# Minibinder design review: Archaeoglobus fulgidus AF_0758

The target is the uncharacterized protein AF_0758 from Archaeoglobus fulgidus.

Target sequence: NTMTEDMKRSVMSQSLEQSFKKIQYIIHSVSFGEVPSQAVEIELQGGTLTLDKSDPEFIVAFVNYTETNPSNLPCGRVPNSVPLCINLSTGRLYTACTHTGYNFSACTLNHTIGKIVYRYKDWFLTLEAGSVFSKYSNQDYSKLLYEPRILYNATLSTPGKRFLVMTIPLLDGELSIGGSGRFRFVLNEGNSNVSLISVSNLGQDFNDAYVILRGTENKDAWCRFFERSGDVFNTTLDDTKTSYRRCSNSENAMASIKLSNVHEIIVIFRQVLFST

Starting binder sequence: SDRYEIRVRTNDPWLARLIALEIQYLAYDMGYEVTIIIEGDEVRIRFRGDPDELEEFLDAIRYIAQLFARRVAWYQGKPTPEITVTVHTEDS

The two are predicted to dock like this:
């Protein structure tokens, strides 16, 4: 417990956080820039850096609270969506709705988007959904270091109509490195097409839309980001009609936001491949 | 400092929304406070600054808008739409 150890951890954490900022930038550059591939050098300082392709899931659900059969929903309006039942308490998807107060018919789209995780002892640094988080294993919360690419606070020329645009990287490939010294890996443009989801006029066929991140160790930080009023989600919309300021805190490692007054939702998924 | 409105005509309403996202991020990185309005296929960015700041921001917007338009058109298998950037002074 010396001051020297605290100073070493502080210098290490700043160095690794800066490396993750660079990775975030390169992911965007490879996804939408002119470069199909870019190398990254990183000093791991005794920790490990791994790609976990099993979590989290990113879900967009357009919910009808009164329809009991998901097959009856006009899911053709939501490109690439599937009519399923969603449990809004857990984010789990089912083929049929049971008689419970948490299960609702929805047109749903979900992807397992993956994350990269740096671990050193009890400290974790995670990049998921284009965002970077810091967390210590003995704490119940995480800190959002670098925000995702989300456009929310722009208006159509017609007052009161809002839209949401998100760019979500799908992390794939292979990355498992660790130790002391300098390591190198490559980020490559994936082979997947741009996936676009655009839905307007939500009130006609759907009561609400939900954006859900399931299987995240950073749910509290995601929730705080979604609830900010003076940042990406700064708006003059009536708070009683929107859920961007409300977040569901589920014990199932889930963060969600209900979107009640958004005219259009656009989500773009781009695959990025890690290799060594 | 003066008030300007930068207008980015994309000739594709879908593309306008994506370019608006990139401009918001660009403005944040450059330390500029902006208001973004979308009218059909056009992004309107309200910006306060001096002429040097405007020139710098405008150059960056032109670069980003053209880059993003080309990349998206390539993914969609379409010709790159023409991007037009103009500047208007708000209230003199």
């Amino acid at each position: 417990n010396t001051m020297t150890e605290d100073m070493k951890r502080s210098v290490m954490s700043q160095s690794l956080e800066q490396s993750f900022k660079k990775i975030q930038y390169i992911i965007h550059s490879v996804s939408f820039g002119e470069v199909p591939s870019q190398a990254v050098e990183i000093e791991l300082q005794g920790g490990t850096l791994t790609l976990d392709k099993s979590d989290p899931e990113f879900i967009v659900a357009f919910v009808n609270y009164t329809e009991t059969n998901p097959s009856n929903l006009p899911c053709g309006r939501v490109p690439n969506s599937v009519p399923l039942c969603i449990n809004l308490s857990t984010g789990r998807l089912y083929t049929a709705c049971t008689h419970t107060g948490y299960n609702f018919s929805a047109c749903t789209l979900n992807h397992t988007i993956g994350k990269i995780v740096y671990r050193y002892k009890d400290w974790f640094l995670t990049l998921e959904a284009g965002s970077v988080f810091s967390k210590y294993s003995n704490q119940d919360y995480s800190k959002l270091l670098y925000e995702p690419r989300i456009l929310y606070n722009a208006t159509l020329s017609t007052p009161g109509k809002r839209f949401l645009v998100m760019t979500i990287p799908l992390l794939d490939g292979e990355l498992s490195i660790g130790g002391s010294g300098r390591f190198r890996f490559v980020l490559n443009e994936g082979n997947s097409n741009v996936s676009l989801i655009s839905v307007s006029n939500l009130g006609q066929d759907f009561n609400d839309a939900y954006v859900i991140l399931r299987g995240t160790e950073n749910k509290d930080a995601w929730c705080r980001f979604f609830e900010r009023s003076g940042d990406v989600f700064n708006t003059t919309l009536d708070d009683t009609k929107t859920s961007y300021r409300r977040c569901s805190n589920s014990e199932n490692a889930m963060a969600s936001i209900k979107l009640s007054n958004v005219h259009e939702i656009i989500v773009i998924f781009r695959q990025v491949l890690f290799s060594t | 400092s003066d008030r300007y409105e930068i207008r980015v005509r994309t000739n594709d309403p879908w593309l306008a929304r994506l370019i608006a996202l990139e401009i918001q991020y660009l403005a944040y990185d450059m330390g500029y406070e902006v208001t973004i309005i979308i009218e059909g296929d056009e992004v309107r960015i309200r910006f306060r600054g001096d002429p040097d700041e405007l020139e710098e921001f405008l150059d960056a917007i032109r670069y980003i808008a053209q880059l993003f338009a080309r990349r998206v058109a390539w993914y969609q298998g379409k010709p790159t739409p023409e991007i037009t950037v103009t500047v208007h002074t708000e209230d003199s």

All structures and effects on binding described here are computed, and none has been confirmed by experiment.

## 1. Ile37Leu

The first candidate changes Ile37, on the binder's second strand, which only grazes target Thr155 and Ser157. In this binder, Ile37Leu is predicted to leave binding about the same. Leucine keeps a faint contact with target Thr155, and its similar size and hydrophobicity probably make it an even exchange. The starting design remains the baseline.

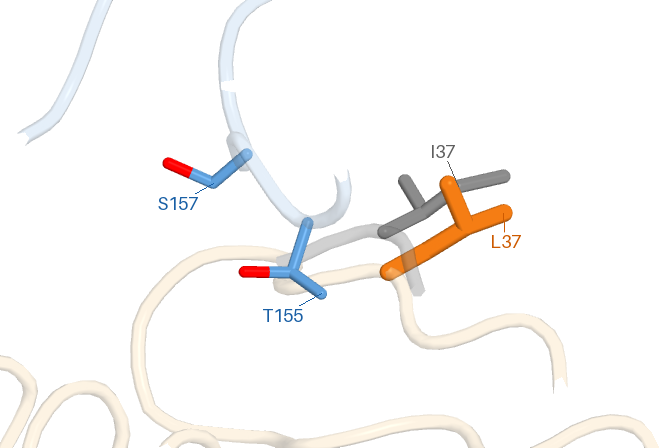
Ile37Leu beside target Thr155 and Ser157, with the old side chain in gray, the new one in orange and target residues in blue. In every panel, a dashed line is a polar contact in that particular model; some don't hold up in repeat predictions, and the text doesn't count them.

## 2. Ile37Thr

The same lightly engaged isoleucine becomes a smaller, polar threonine. For the Ile37Thr variant, the interface with the target is predicted to bind worse. The modelled placement is too uncertain to read contacts from. Since leucine is tolerated, a larger hydrophobic side chain may help support this strand. The baseline keeps Ile37.

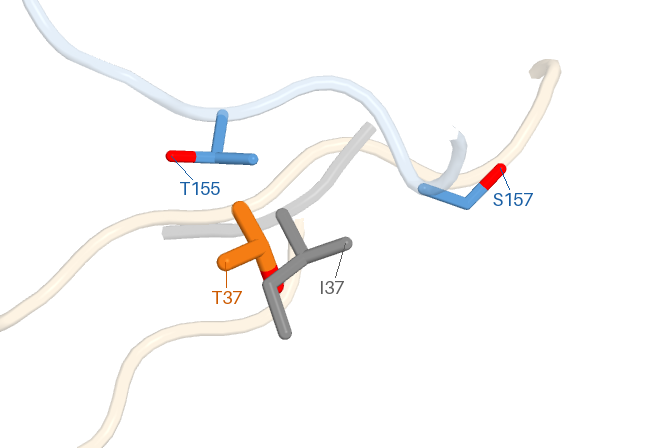
Ile37Thr with target Thr155 and Ser157.

## 3. Tyr75Lys

Tyr75, on the binder's second helix, hydrogen-bonds to target Glu189 and Arg270 and rests against target Val194. Predicted affinity following Tyr75Lys turns out much higher, and this candidate becomes the baseline.

Lysine forms a salt bridge with target Glu189, although it also lies near the like charge of target Arg270. On the first helix, binder Trp14, Glu22 and Tyr25 gain contacts with target Ile266, His28 and Gln24, respectively. The benefit may come from the new charge pair, this wider adjustment, or both.

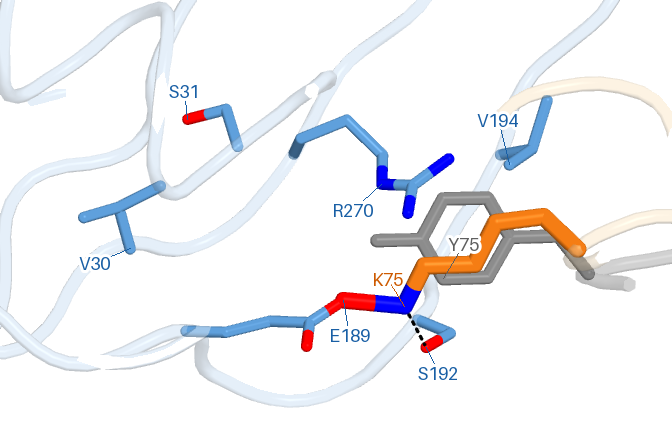
Tyr75Lys with nearby target residues, including Glu189, Val194 and Arg270.

## 4. Leu67Asn/Lys75Glu

This candidate changes two residues of the binder's second helix: Leu67, which brushes target Glu34, and Lys75, which pairs with target Glu189. In this binder, Leu67Asn/Lys75Glu does not appreciably alter predicted binding.

Binder Asn67 makes no lasting target contact, while Glu75 forms a salt bridge with target Arg270. The target offers both charges here, so the reversal is plausibly absorbed by a switch of partner, though neither substitution is tested alone. The baseline is unchanged.

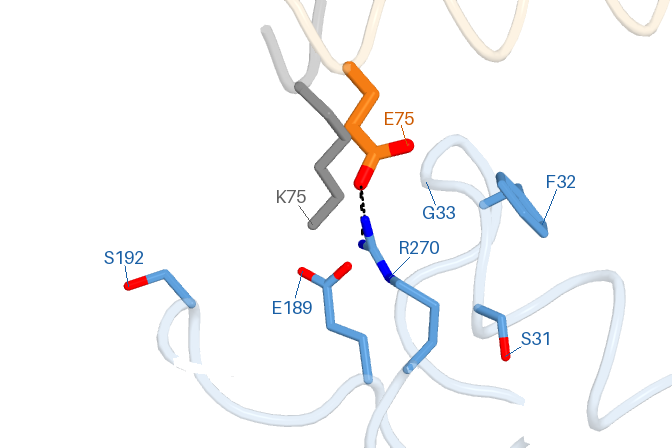
Lys75Glu with nearby target residues, including Phe32, Glu189 and Arg270.

## 5. Leu21Tyr/Leu67Lys

Leu21, on the binder's first helix, nestles among target Arg149, Ile150, Leu151, Val165 and Met166, whereas binder Leu67 hardly reaches target Glu34. For the Leu21Tyr/Leu67Lys variant, the modelled interface binds far worse.

Neither new side chain can be placed reliably. The likelier cause is tyrosine, whose ring and hydroxyl may not fit the largely hydrophobic site that leucine fills, but a contribution from lysine cannot be excluded. Neither substitution is kept.

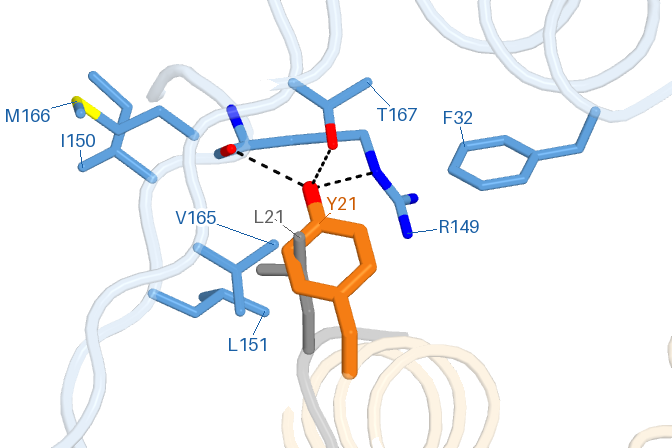
Leu21Tyr with nearby target residues, including Arg149, Ile150, Leu151, Val165 and Met166.

## 6. Leu67His/Lys75Tyr

Histidine replaces binder Leu67 at the edge of target Glu34, and binder Lys75, the partner of target Glu189, returns to tyrosine. Computed affinity following Leu67His/Lys75Tyr turns out essentially unchanged, so the baseline stands.

Binder His67 hydrogen-bonds to target Glu34. The tyrosine hydrogen-bonds to target Glu189, Arg270 and the Ser31 backbone, and lies against target Phe32 and Val194. Given candidate 3, restoring tyrosine alone would be expected to weaken binding, so histidine may be compensating. A charge at position 75 is apparently not essential.

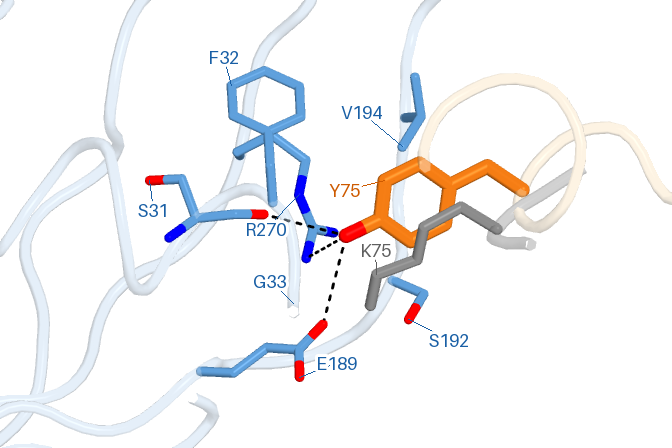
Lys75Tyr with nearby target residues, including Ser31, Phe32, Glu189, Val194 and Arg270.

## 7. Leu67Arg/Gln76Leu

Both sites are on the binder's second helix, where Leu67 skims target Glu34 and Gln76 has no consistent target contact. In this binder, Leu67Arg/Gln76Leu is predicted to boost binding, and both substitutions enter the baseline.

Binder Arg67 forms a salt bridge with target Glu34, while binder Arg70 loses its packing there. Leu76 finds no steady partner in this candidate. The charge pair is the more visible explanation, but leucine also suits a helix, and the two effects cannot be separated.

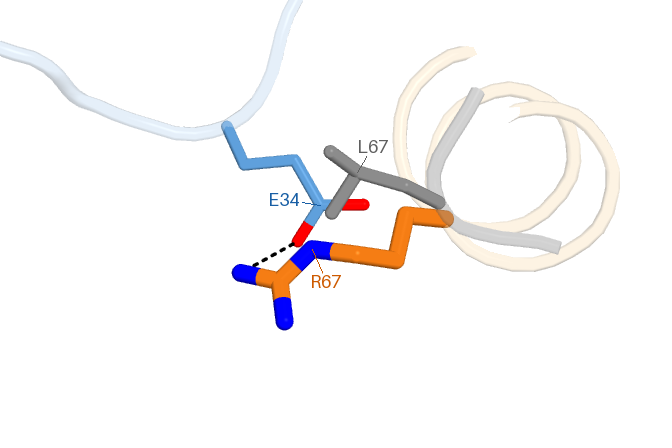
Leu67Arg with target Glu34.

## 8. Val72Ala

Val72, also on the binder's second helix, has no persistent contact with the target. For the Val72Ala variant, the interface is predicted to bind about as well as before. Alanine likewise stays clear of the target, so trimming this side chain probably removes nothing the interface relies on. The baseline keeps valine.

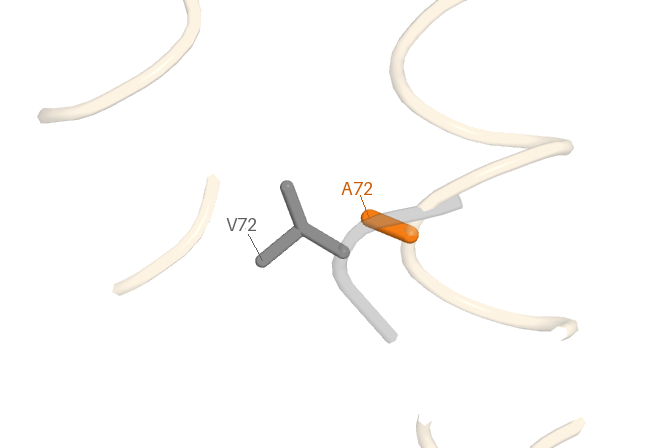
Val72Ala, with no target residue close enough to be drawn.

## 9. Val72Leu

Here the unengaged binder Val72 grows to leucine. Predicted affinity following Val72Leu turns out about the same. Leucine just reaches target Phe32 and Gly33, presumably burying too little surface to matter, and is not carried forward.

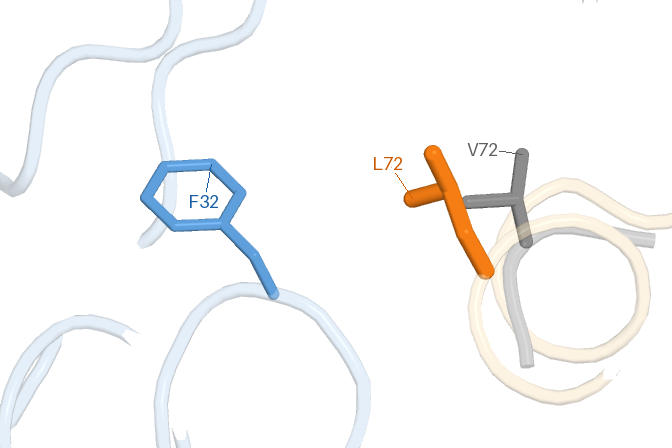
Val72Leu with target Phe32.

## 10. Val72Met

A long, flexible methionine replaces the same valine. In this binder, Val72Met makes no clear difference to modelled binding. It makes only glancing contact with target Ile268. Together, alanine, leucine and methionine suggest that position 72 is peripheral and accepts nonpolar side chains of several sizes. Valine stays in the baseline.

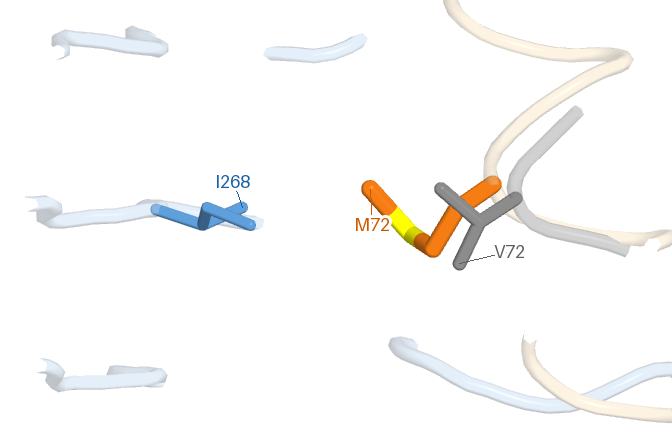
Val72Met with target Ile268.

## 11. Arg71Val

In the baseline, Arg71 on the binder's second helix lies against target Gly33 and Glu34 and hydrogen-bonds to the Gly33 backbone. For the Arg71Val variant, the interface is predicted to bind slightly better, making this the new baseline.

Valine gives up the hydrogen bond but sits against target Phe32 as well as Gly33 and Glu34, and binder Arg70 regains a salt bridge with target Glu34. A compact hydrophobic group may suit the neighboring aromatic ring a little better than arginine does.

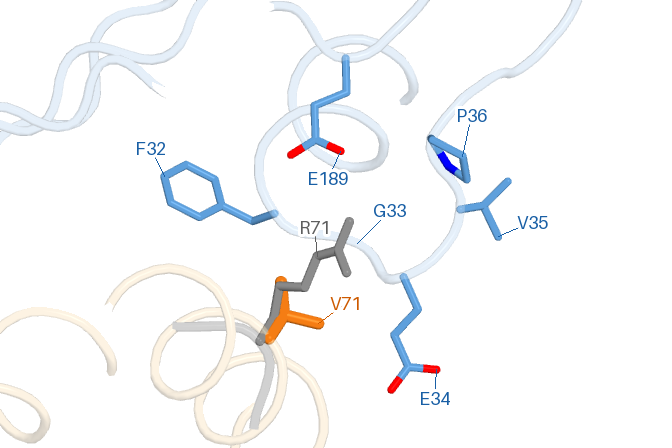
Arg71Val with nearby target residues, including Phe32, Gly33 and Glu34.

## 12. Trp14Gly

Trp14, on the binder's first helix, covers target Leu196 and Ile266. Computed affinity following Trp14Gly turns out lower, and the baseline keeps tryptophan.

Glycine retains only a trace of contact with target Ile266. Farther along the helix, binder Glu22 loses its salt bridge with target Arg149, and binder Tyr25 and Tyr28 lose hydrogen bonds. Removing the ring probably uncovers hydrophobic surface, and glycine may also loosen the helix.

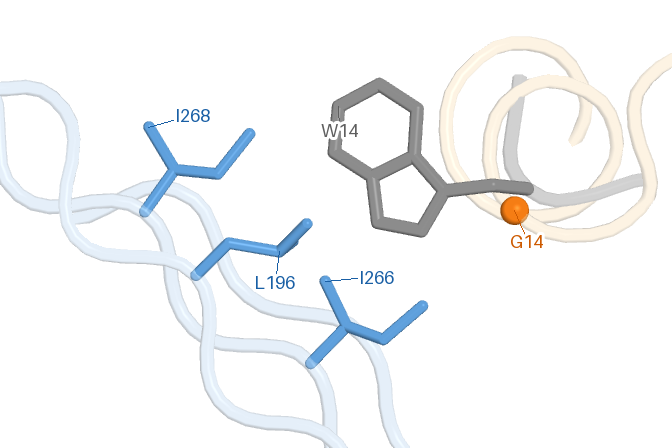
Trp14Gly with target Leu196, Ile266 and Ile268.

## 13. Trp14Ile

A branched aliphatic side chain replaces the binder's Trp14 ring over target Leu196 and Ile266. In this binder, Trp14Ile is predicted to reduce binding sharply, so tryptophan again stays.

Isoleucine contacts target Leu196 and Ser198. Binder Leu18 shifts from target Ile268 to Ile266, and binder Tyr28 loses hydrogen bonds to the target backbone at Leu145 and Glu147. The helix may be seated differently, which suggests that shape matters as well as hydrophobicity. The contacts do not clearly explain why isoleucine costs more than glycine.

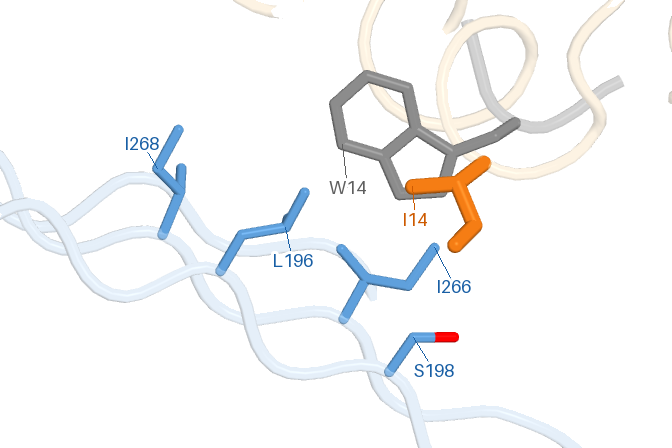
Trp14Ile with target Leu196, Ser198, Ile266 and Ile268.

## 14. Val34Asn

Val34, in the loop before the binder's second strand, hydrogen-bonds through its backbone to target Asn153. For the Val34Asn variant, the modelled interface binds slightly better, and the substitution is kept.

Asparagine preserves the backbone bond and adds a side-chain hydrogen bond to target Asn153. Binder Ala20 and Gln24 also gain packing against target Leu151 and Asn153, respectively. The amide probably helps by engaging a polar partner that valine's side chain cannot bond to.

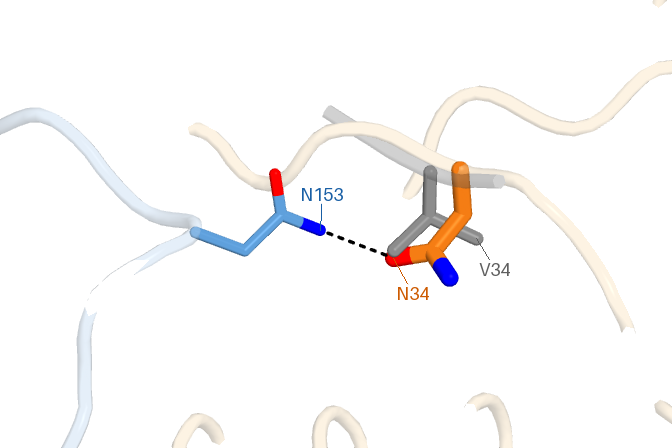
Val34Asn with target Asn153.

## The best design and what the target favors

The best design is candidate 14, which carries Val34Asn/Leu67Arg/Arg71Val/Tyr75Lys/Gln76Leu. It is predicted to bind far better than the start, with a confidently modelled interface.

Final binder sequence: SDRYEIRVRTNDPWLARLIALEIQYLAYDMGYENTIIIEGDEVRIRFRGDPDELEEFLDAIRYIAQRFARVVAWKLGKPTPEITVTVHTEDS

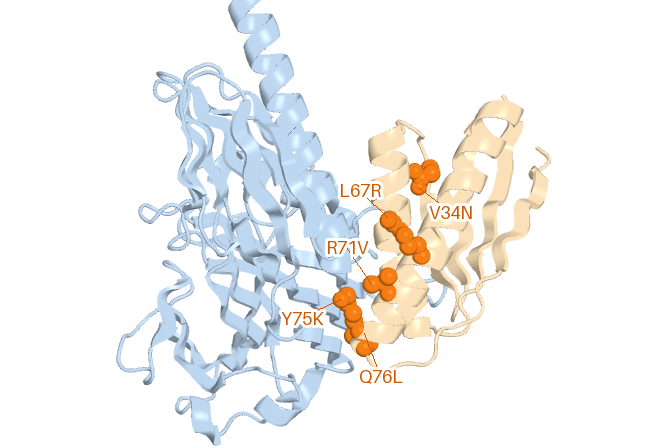
The final complex, with the target in pale blue, the binder in pale orange and side chains that differ from the start as orange spheres.

The predictions favor a binder whose first helix lays hydrophobic side chains across the target: Trp14 over target Leu196 and Ile266, and Leu21 against target Leu151 and Val165. Around them, binder Arg17, Glu22 and Asp29 form salt bridges with target Glu264, Arg149 and Lys21, respectively, although no candidate tests these pairs. Binder Ile36 and Ile38 pair with the target backbone from Asn153 to Ser157. Along this stretch, the predictions favor isoleucine or leucine at binder position 37 and, slightly, asparagine at 34.

On the binder's second helix, they favor Arg67 near target Glu34, tested only together with Leu76, which rests on target Leu196 in the final complex. Val71 against target Phe32 adds a little. Lys75 facing target Glu189 gives a large predicted gain, though glutamate or tyrosine performs comparably alongside a change at 67. Position 72 is indifferent among the nonpolar residues tried.

The changes to avoid, on these predictions, are glycine or isoleucine at binder position 14, threonine at 37, and the Leu21Tyr/Leu67Lys pair, in which crowding at position 21 is the more probable liability.